The target was a bacterial NADH pyrophosphatase. The site combined a cysteine-rich loop near its N terminus with a largely aromatic and aliphatic surface on neighbouring strands.

Target sequence: MLSQFHPQRVCKYCPRCGSAQYNPHSSKSQKCDECGFVFYTNAAGAVAAIITNTKGEILLTTRAFEPGKGLLDLPGGFIDPGESVEQALHREISEELNIQIVSAQYFGSFPNEYVYGGILYYTIDLVYECTIADMSTIQAADDVSGFGFYKPSVEIIEQIGLHSIKKIIAAYCEKYNQL

Starting design, a 63-residue minibinder: RRRDIEKFFFQEPIFAYLLGLRARFLRLKKNGEDVDEALEQFKNFAEKYPPNGEELLREALEQ

In silico complex, binder last:
Amino acid sequence: MLSQFHPQRVCKYCPRCGSAQYNPHSSKSQKCDECGFVFYTNAAGAVAAIITNTKGEILLTTRAFEPGKGLLDLPGGFIDPGESVEQALHREISEELNIQIVSAQYFGSFPNEYVYGGILYYTIDLVYECTIADMSTIQAADDVSGFGFYKPSVEIIEQIGLHSIKKIIAAYCEKYNQL
Amino acid sequence: RRRDIEKFFFQEPIFAYLLGLRARFLRLKKNGEDVDEALEQFKNFAEKYPPNGEELLREALEQ
């Protein structure tokens, strides 16, 4: 029972030769039975940072662009080729908020699905609880239009734009008994 | 910087789908077969993703 947006349902023609004999080969691949081309669907890696202030409030950003423009998000982003998770965390937090991570503790990983352009994408969000060297330099930039510190609540979760980020915040609150 | 998820998604599934539509059009054209449906599908999808989709369409039409 694959989604109607699953690549195996949407992608009907071989990217190399245009043959319609472009069929499922495994749960995550398609193969052209005419020219032998194989395409694999992979999950893209992303990082997200949970940063709290001394009151235990969570730093949430405001998305600058679609999808979910104006809705709340966790700081982070996709991992660039050649980066470790740590490198991606440092880069994204510096770019978005002008702050520096001094330590990061793995919190968990959260698979996500996103439909874009009529096609289903898979991502894996790698989440870390982070400590910041100096919060006084914080400033929204890049893909972030604003930020704030929020006490977790049902109302705040409803303002989050991405389903995976909602799951992350809910899991954090459950772990620390905060809802 | 947090990357725009829209820009990321053009790179893999969307691009593979677009290349499939392009390859289908070019195959039918080369074989002298009716291209109308394939070209319409290719045009409609490619136009949603400037500049890369439009460039792929332009290049295919010149072949």
């Amino acid at each position: 029972m694959l989604s109607q947006f699953h690549p195996q349902r949407v992608c009907k023609y071989c990217p190399r030769c245009g043959s319609a004999q472009y069929n499922p080969h495994s749960s995550k691949s398609q193969k052209c039975d005419e020219c032998g081309f194989v395409f694999y669907t992979n999950a893209a890696g992303a990082v997200a940072a949970i940063i709290t202030n001394t009151k235990g409030e969570i730093l949430l950003t405001t998305r600058a662009f679609e999808p979910g423009k104006g809705l709340l998000d966790l700081p982070g982003g996709f991992i660039d080729p050649g980066e470790s998770v740590e490198q991606a965390l440092h880069r994204e937090i510096s770019e978005e908020l002008n702050i520096q991570i001094v330590s990061a503790q793995y919190f968990g990983s959260f698979p996500n699905e996103y439909v874009y352009g009529g096609i289903l994408y898979y991502t894996i969000d790698l989440v870390y609880e982070c400590t910041i060297a100096d919060m006084s330099t914080i400033q929204a930039a890049d893909d972030v239009s604003g930020f704030g510190f929020y006490k977790p609540s049902v109302e705040i979760i409803e303002q989050i734009g991405l389903h995976s980020i909602k799951k992350i915040i809910a899991a954090y609150c459950e772990k620390y008994n905060q809802l | 910087r947090r990357r725009d998820i829209e820009k990321f998604f053009f790179q893999e599934p969307i691009f593979a789908y677009l290349l499939g539509l392009r390859a289908r059009f070019l195959r039918l054209k080369k074989n002298g077969e009716d291209v109308d449906e394939a070209l319409e599908q290719f045009k409609n999808f490619a136009e949603k993703y400037p500049p890369n989709g439009e460039e792929l369409l332009r290049e295919a039409l010149e072949q």

All structures and outcomes described here were predicted by computation, and none was measured in an experiment. Initially, binder helix 1 lay against target P67, F78, Y116 and Y121, while helix 2 ran from target I119 and Y121 to the loop around Y13 and G18. Each variant was built from, and compared with, the best design so far, called the reference. All substitutions were in the binder.

## Variant 1: P13K

P13K, early in helix 2, underperformed the starting design in silico. Proline had touched target I119 and Y121, whereas lysine kept only Y121, and binder F8 lost its contact with target F78. A flexible, charged side chain may have suited this hydrophobic patch less well than the compact ring.

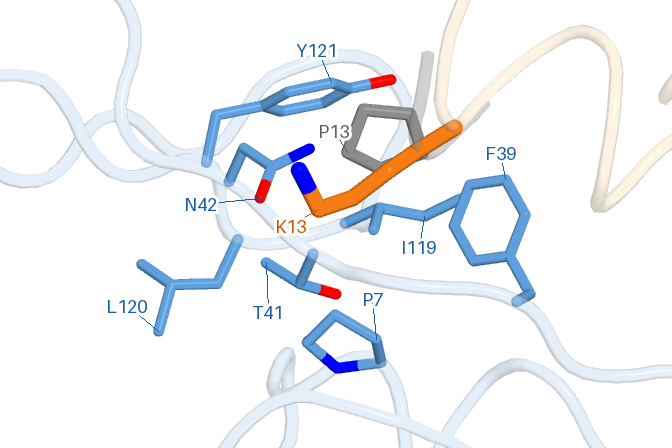
P13K near target I119 and Y121, with the old side chain in gray, the new one in orange and target residues in blue. Throughout, dashed lines are the polar contacts of just the one model drawn; a bond that most other predictions lack is treated as absent in the text.

## Variant 2: I14Q

Predicted binding was stronger with I14Q in helix 2, and this variant became the reference. Isoleucine had rested against target Y116, G117, I119 and Y121. Glutamine gave up the G117 and Y121 contacts but stayed against Y116 and I119 and hydrogen-bonded to the backbone of both, which an aliphatic side chain cannot do. These bonds probably contributed, as may new contacts from binder Q11 to target Y121 and from binder F45 to target G117 and I119.

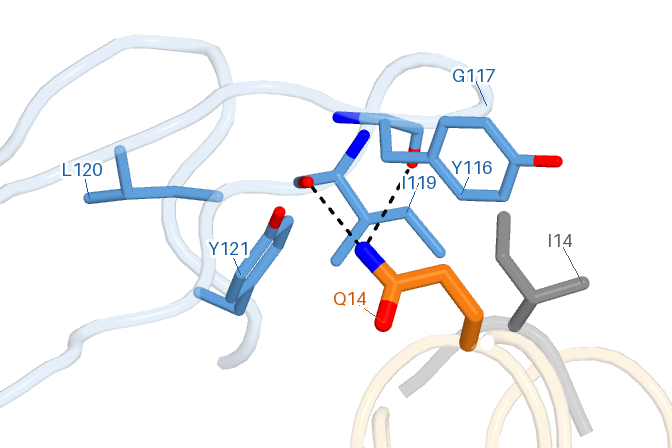
I14Q beside target Y116, G117, I119 and Y121.

## Variant 3: Y17F and R24Y

The helix 2 pair Y17F and R24Y came out behind in the prediction. Phenylalanine preserved the contacts of binder Y17 with target V10, C11 and I119. Tyrosine at position 24 still reached target Y13 but lost the arginine's packing and backbone hydrogen bond at target G18. That loss was the likelier cause, although the substitutions were not separated.

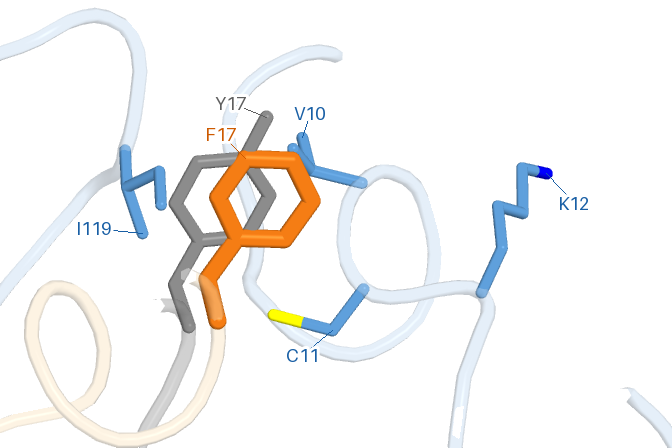
Y17F with target V10, C11 and I119.

## Variant 4: K7L and G20V

Combining K7L in helix 1 with G20V in helix 2 was far inferior by the score. The variant could not be placed reliably on the target, so its contacts were unknown. In the reference, binder K7 only grazed target E66, and binder G20 lay just against target Y13, C14 and P15. A branched valine may not have fitted so near that loop, though an effect of K7L could not be excluded.

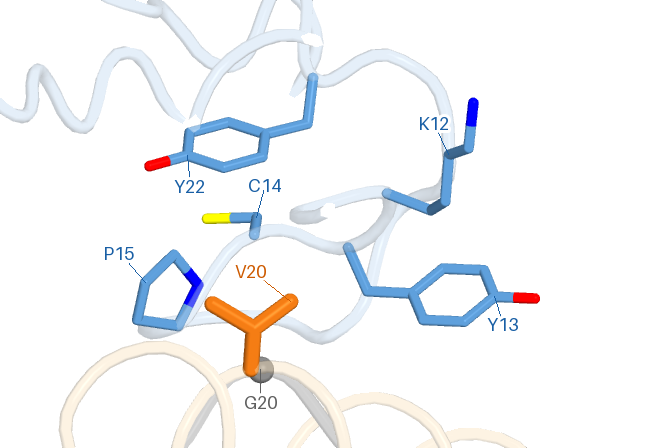
G20V, with the variant overlaid on the reference pose, near target Y13, C14 and P15.

## Variant 5: R1N and Q14I

With R1N at the N terminus and the reversion Q14I, predicted binding was weaker. Unlike the loosely engaged arginine, asparagine hydrogen-bonded to target E96 and the G76 backbone. However, isoleucine lost the bonds to the target backbone at Y116 and I119, and binder F45 left target G117 and I119. This mirrored variant 2 and pointed to position 14.

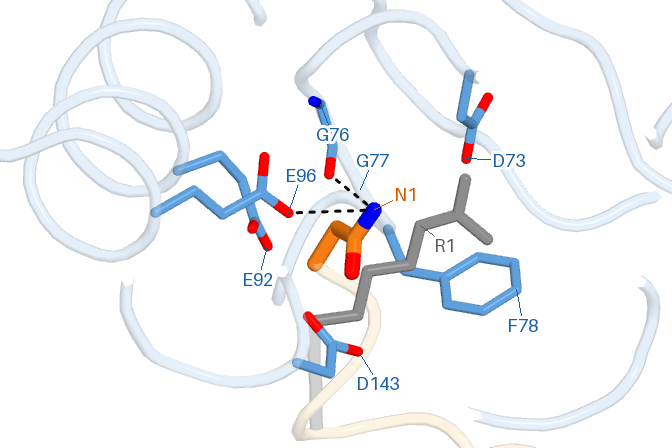
R1N near target G76, G77, E92 and E96.

## Variant 6: A16Y

A16Y in helix 2 was about level with the reference by the score and was not kept. Alanine touched target F39, and tyrosine extended this to P15 and F37. The surface appeared to have room for an aromatic ring, but the added contacts brought no clear benefit.

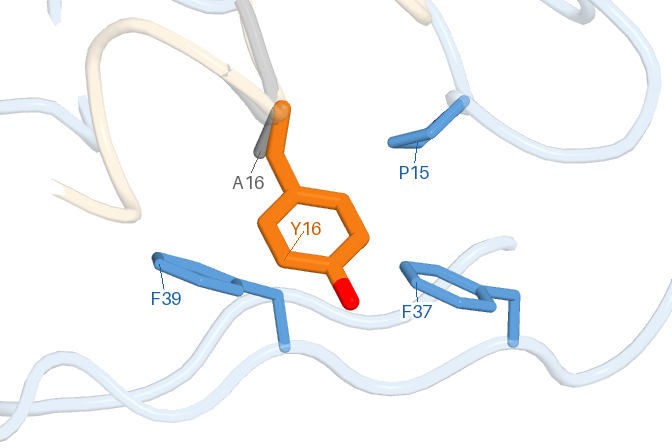
A16Y against target P15, F37 and F39.

## Variant 7: D4A and L21V

D4A in helix 1 and L21V in helix 2 together left predicted binding essentially unchanged, and neither was retained. Position 4 had no persistent target contact in either form. The shorter valine largely withdrew from target Y13, while the binder shifted and its K48 met target G117, possibly offsetting that loss.

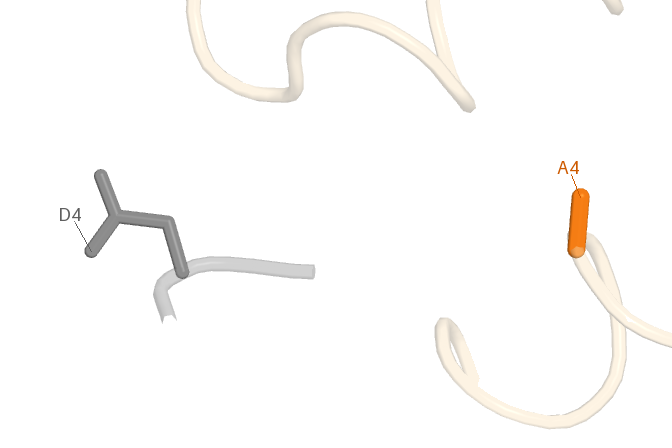
D4A, with the reference binder overlaid on the new pose and no target residue close enough to draw.

## Variant 8: F45T

F45T in helix 3 underperformed in silico. The phenyl ring had covered target G117 and I119, whereas threonine made no lasting contact. Binder K48 reached target G117, but apparently could not replace a large hydrophobic side chain there.

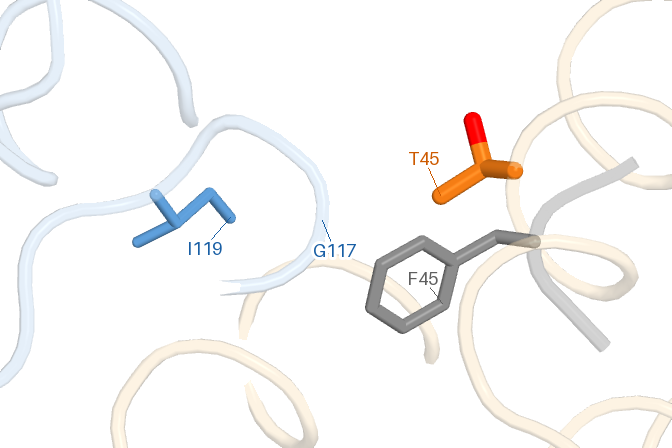
F45T opposite target G117 and I119.

## Variant 9: R27W and F45L

The variant carrying R27W in helix 2 and F45L in helix 3 came out far behind in the prediction. Arginine had formed a salt bridge with target E34, hydrogen-bonded to the C17 backbone and lain along G18 and S19; tryptophan merely brushed C17. Leucine kept only a marginal contact with target G117. The pose shifted, and binder Q14 lost its bond to target I119. Disruption of both parts of the site could account for the large decline.

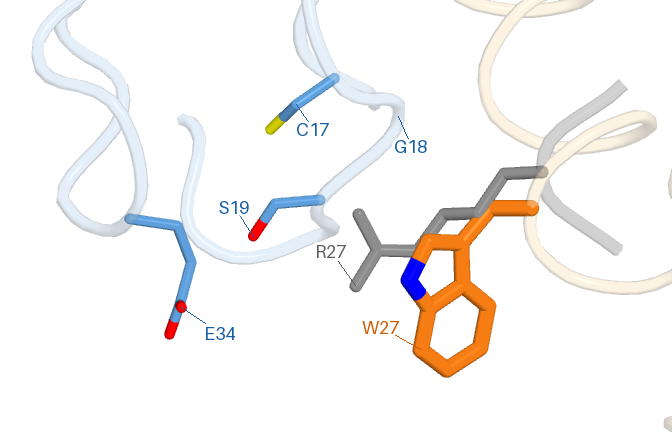
R27W near target C17, G18, S19 and E34.

## Variant 10: Q14I and Y17R

Predicted binding was much weaker when Q14I was paired with Y17R in helix 2. The glutamine's hydrogen bonds and the contacts of binder F45 again disappeared, and binder Y49 left target Y116. Arginine stayed against target C11 and I119 but exchanged packing with V10 for a hydrogen bond to its backbone. Replacing a ring with a charge on this nonpolar patch may have compounded the cost of the reversion.

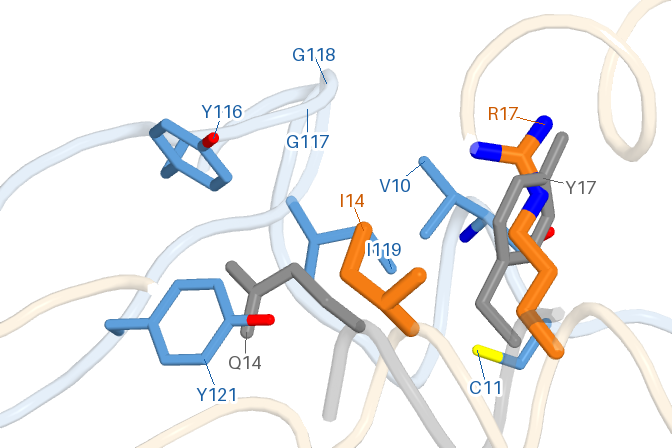
Q14I and Y17R with target V10, C11, Y116, I119 and Y121.

## Variant 11: R3F and N31A

Together, R3F in helix 1 and N31A in helix 2 outperformed the reference in silico, and both were carried forward. Neither position contacted the target consistently before or after. The only gain, between binder A23 and target C17, did little to explain the result. Alanine favors helices and might have steadied helix 2, but neither substitution could be credited alone.

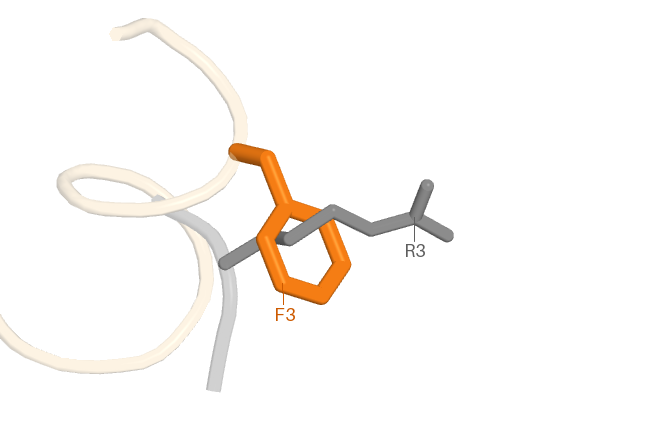
R3F, with no target residue near enough to be shown.

## Variant 12: P13M and E54M

P13M in helix 2 with E54M in helix 4 was far inferior to the new reference by the score. Methionine 13 kept the proline's contacts with target P7 and Y121 and added F39, T41 and I119, while position 54 stayed out of the interface. The binder shifted, however: its F9 and F10 both lost target Y116, although its R1 and R2 gained salt bridges. Taken with P13K, this suggested that proline's compact, rigid shape helped seat the binder, though E54M may also have mattered.

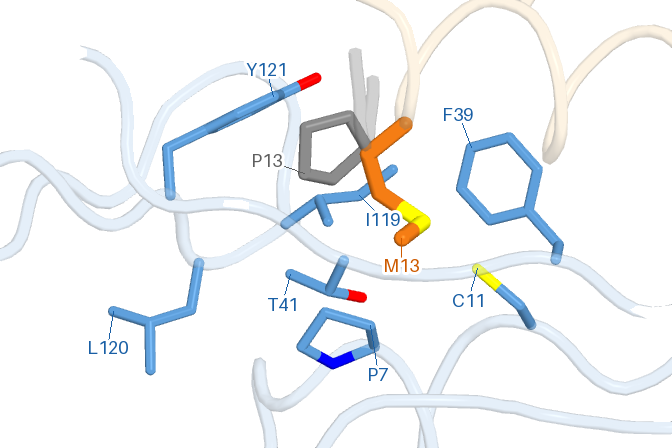
P13M among target P7, F39, T41, I119 and Y121.

## Variant 13: F8S

F8S in helix 1 came out roughly even in the prediction and was not adopted. The backbone hydrogen bond from binder F8 to target Y121 disappeared, and serine found no stable partner. In the shifted pose, binder F9 lost target P67, while binder R2 gained a possibly compensating salt bridge with target D73.

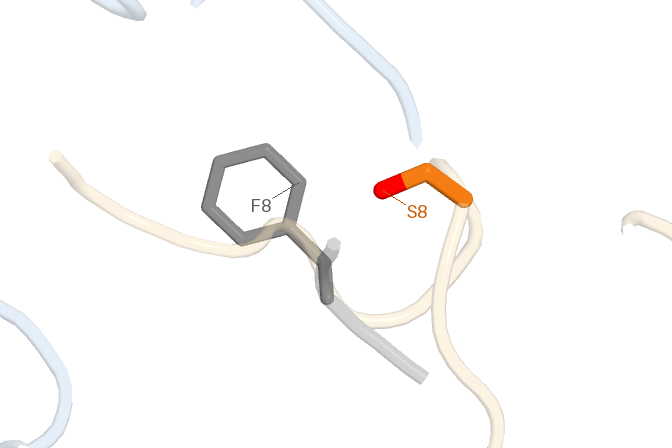
F8S, with the reference binder superimposed on the new pose and no target residue within drawing range.

## Variant 14: R24P

R24P in helix 2 made predicted binding far weaker. Arginine had lain against target Y13 and G18 and hydrogen-bonded to the G18 backbone; with proline, no dependable binding arrangement emerged. Proline cannot supply that bond and tends to distort a helix from within, so it probably disturbed both the contact and the helix presenting it.

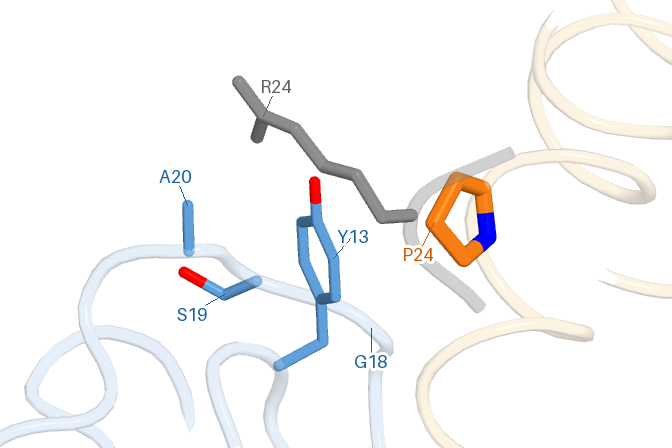
R24P near target Y13, G18, S19 and A20.

## Variant 15: I5L

I5L in helix 1 performed much like the reference in silico and was not kept. Isoleucine had no sustained target contact, whereas leucine reached target F65. This peripheral hydrophobic contact seemed to add little.

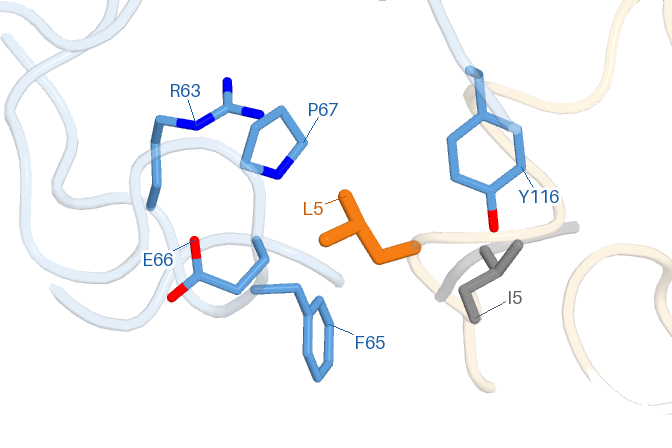
I5L near target F65, P67 and Y116.

## Final design and interface preferences

The best design was variant 11, which carried R3F, I14Q and N31A. It was far superior to the starting design by the score, and its interface was predicted with confidence.

Final sequence: RRFDIEKFFFQEPQFAYLLGLRARFLRLKKAGEDVDEALEQFKNFAEKYPPNGEELLREALEQ

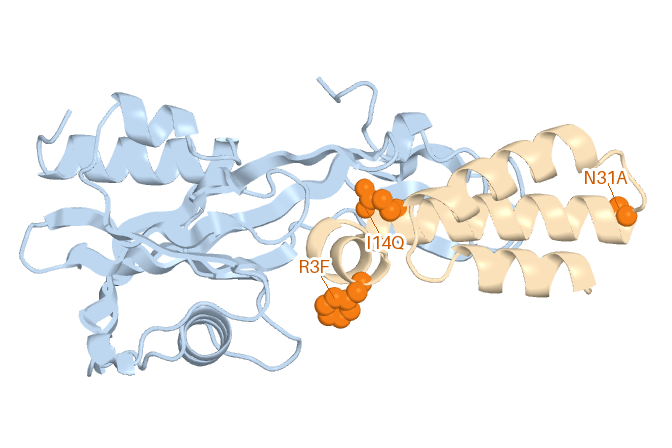
The final complex, with the target in pale blue, the binder in pale orange and side chains that differ from the start as orange spheres.

The predictions favored a binder whose helix 2 bridged both parts of the site, combining hydrophobic packing with hydrogen bonds to the target backbone. At one end, they favored glutamine at position 14 to bond with target Y116 and I119, proline at 13 against target P7 and Y121, and a large hydrophobic ring at 45 over target G117 and I119. Binder F9, F10 and Y49 added aromatic contacts with target Y116. Further along, the preferred design had an aromatic residue at 17 against target V10, C11 and I119, glycine at 20, and arginines at 24 and 27 to reach the backbone of the cysteine-rich loop and, from 27, target E34. Support for positions 17, 20 and 27 came only from paired substitutions.

The predictions argued against long, flexible residues at 13, isoleucine at 14, proline at 24 and smaller side chains at 45. Less directly, they disfavored a positive charge at 17, added bulk at 20 and aromatic replacements for either arginine. Extra contacts from positions 5 and 16 were tolerated but gave no clear predicted advantage.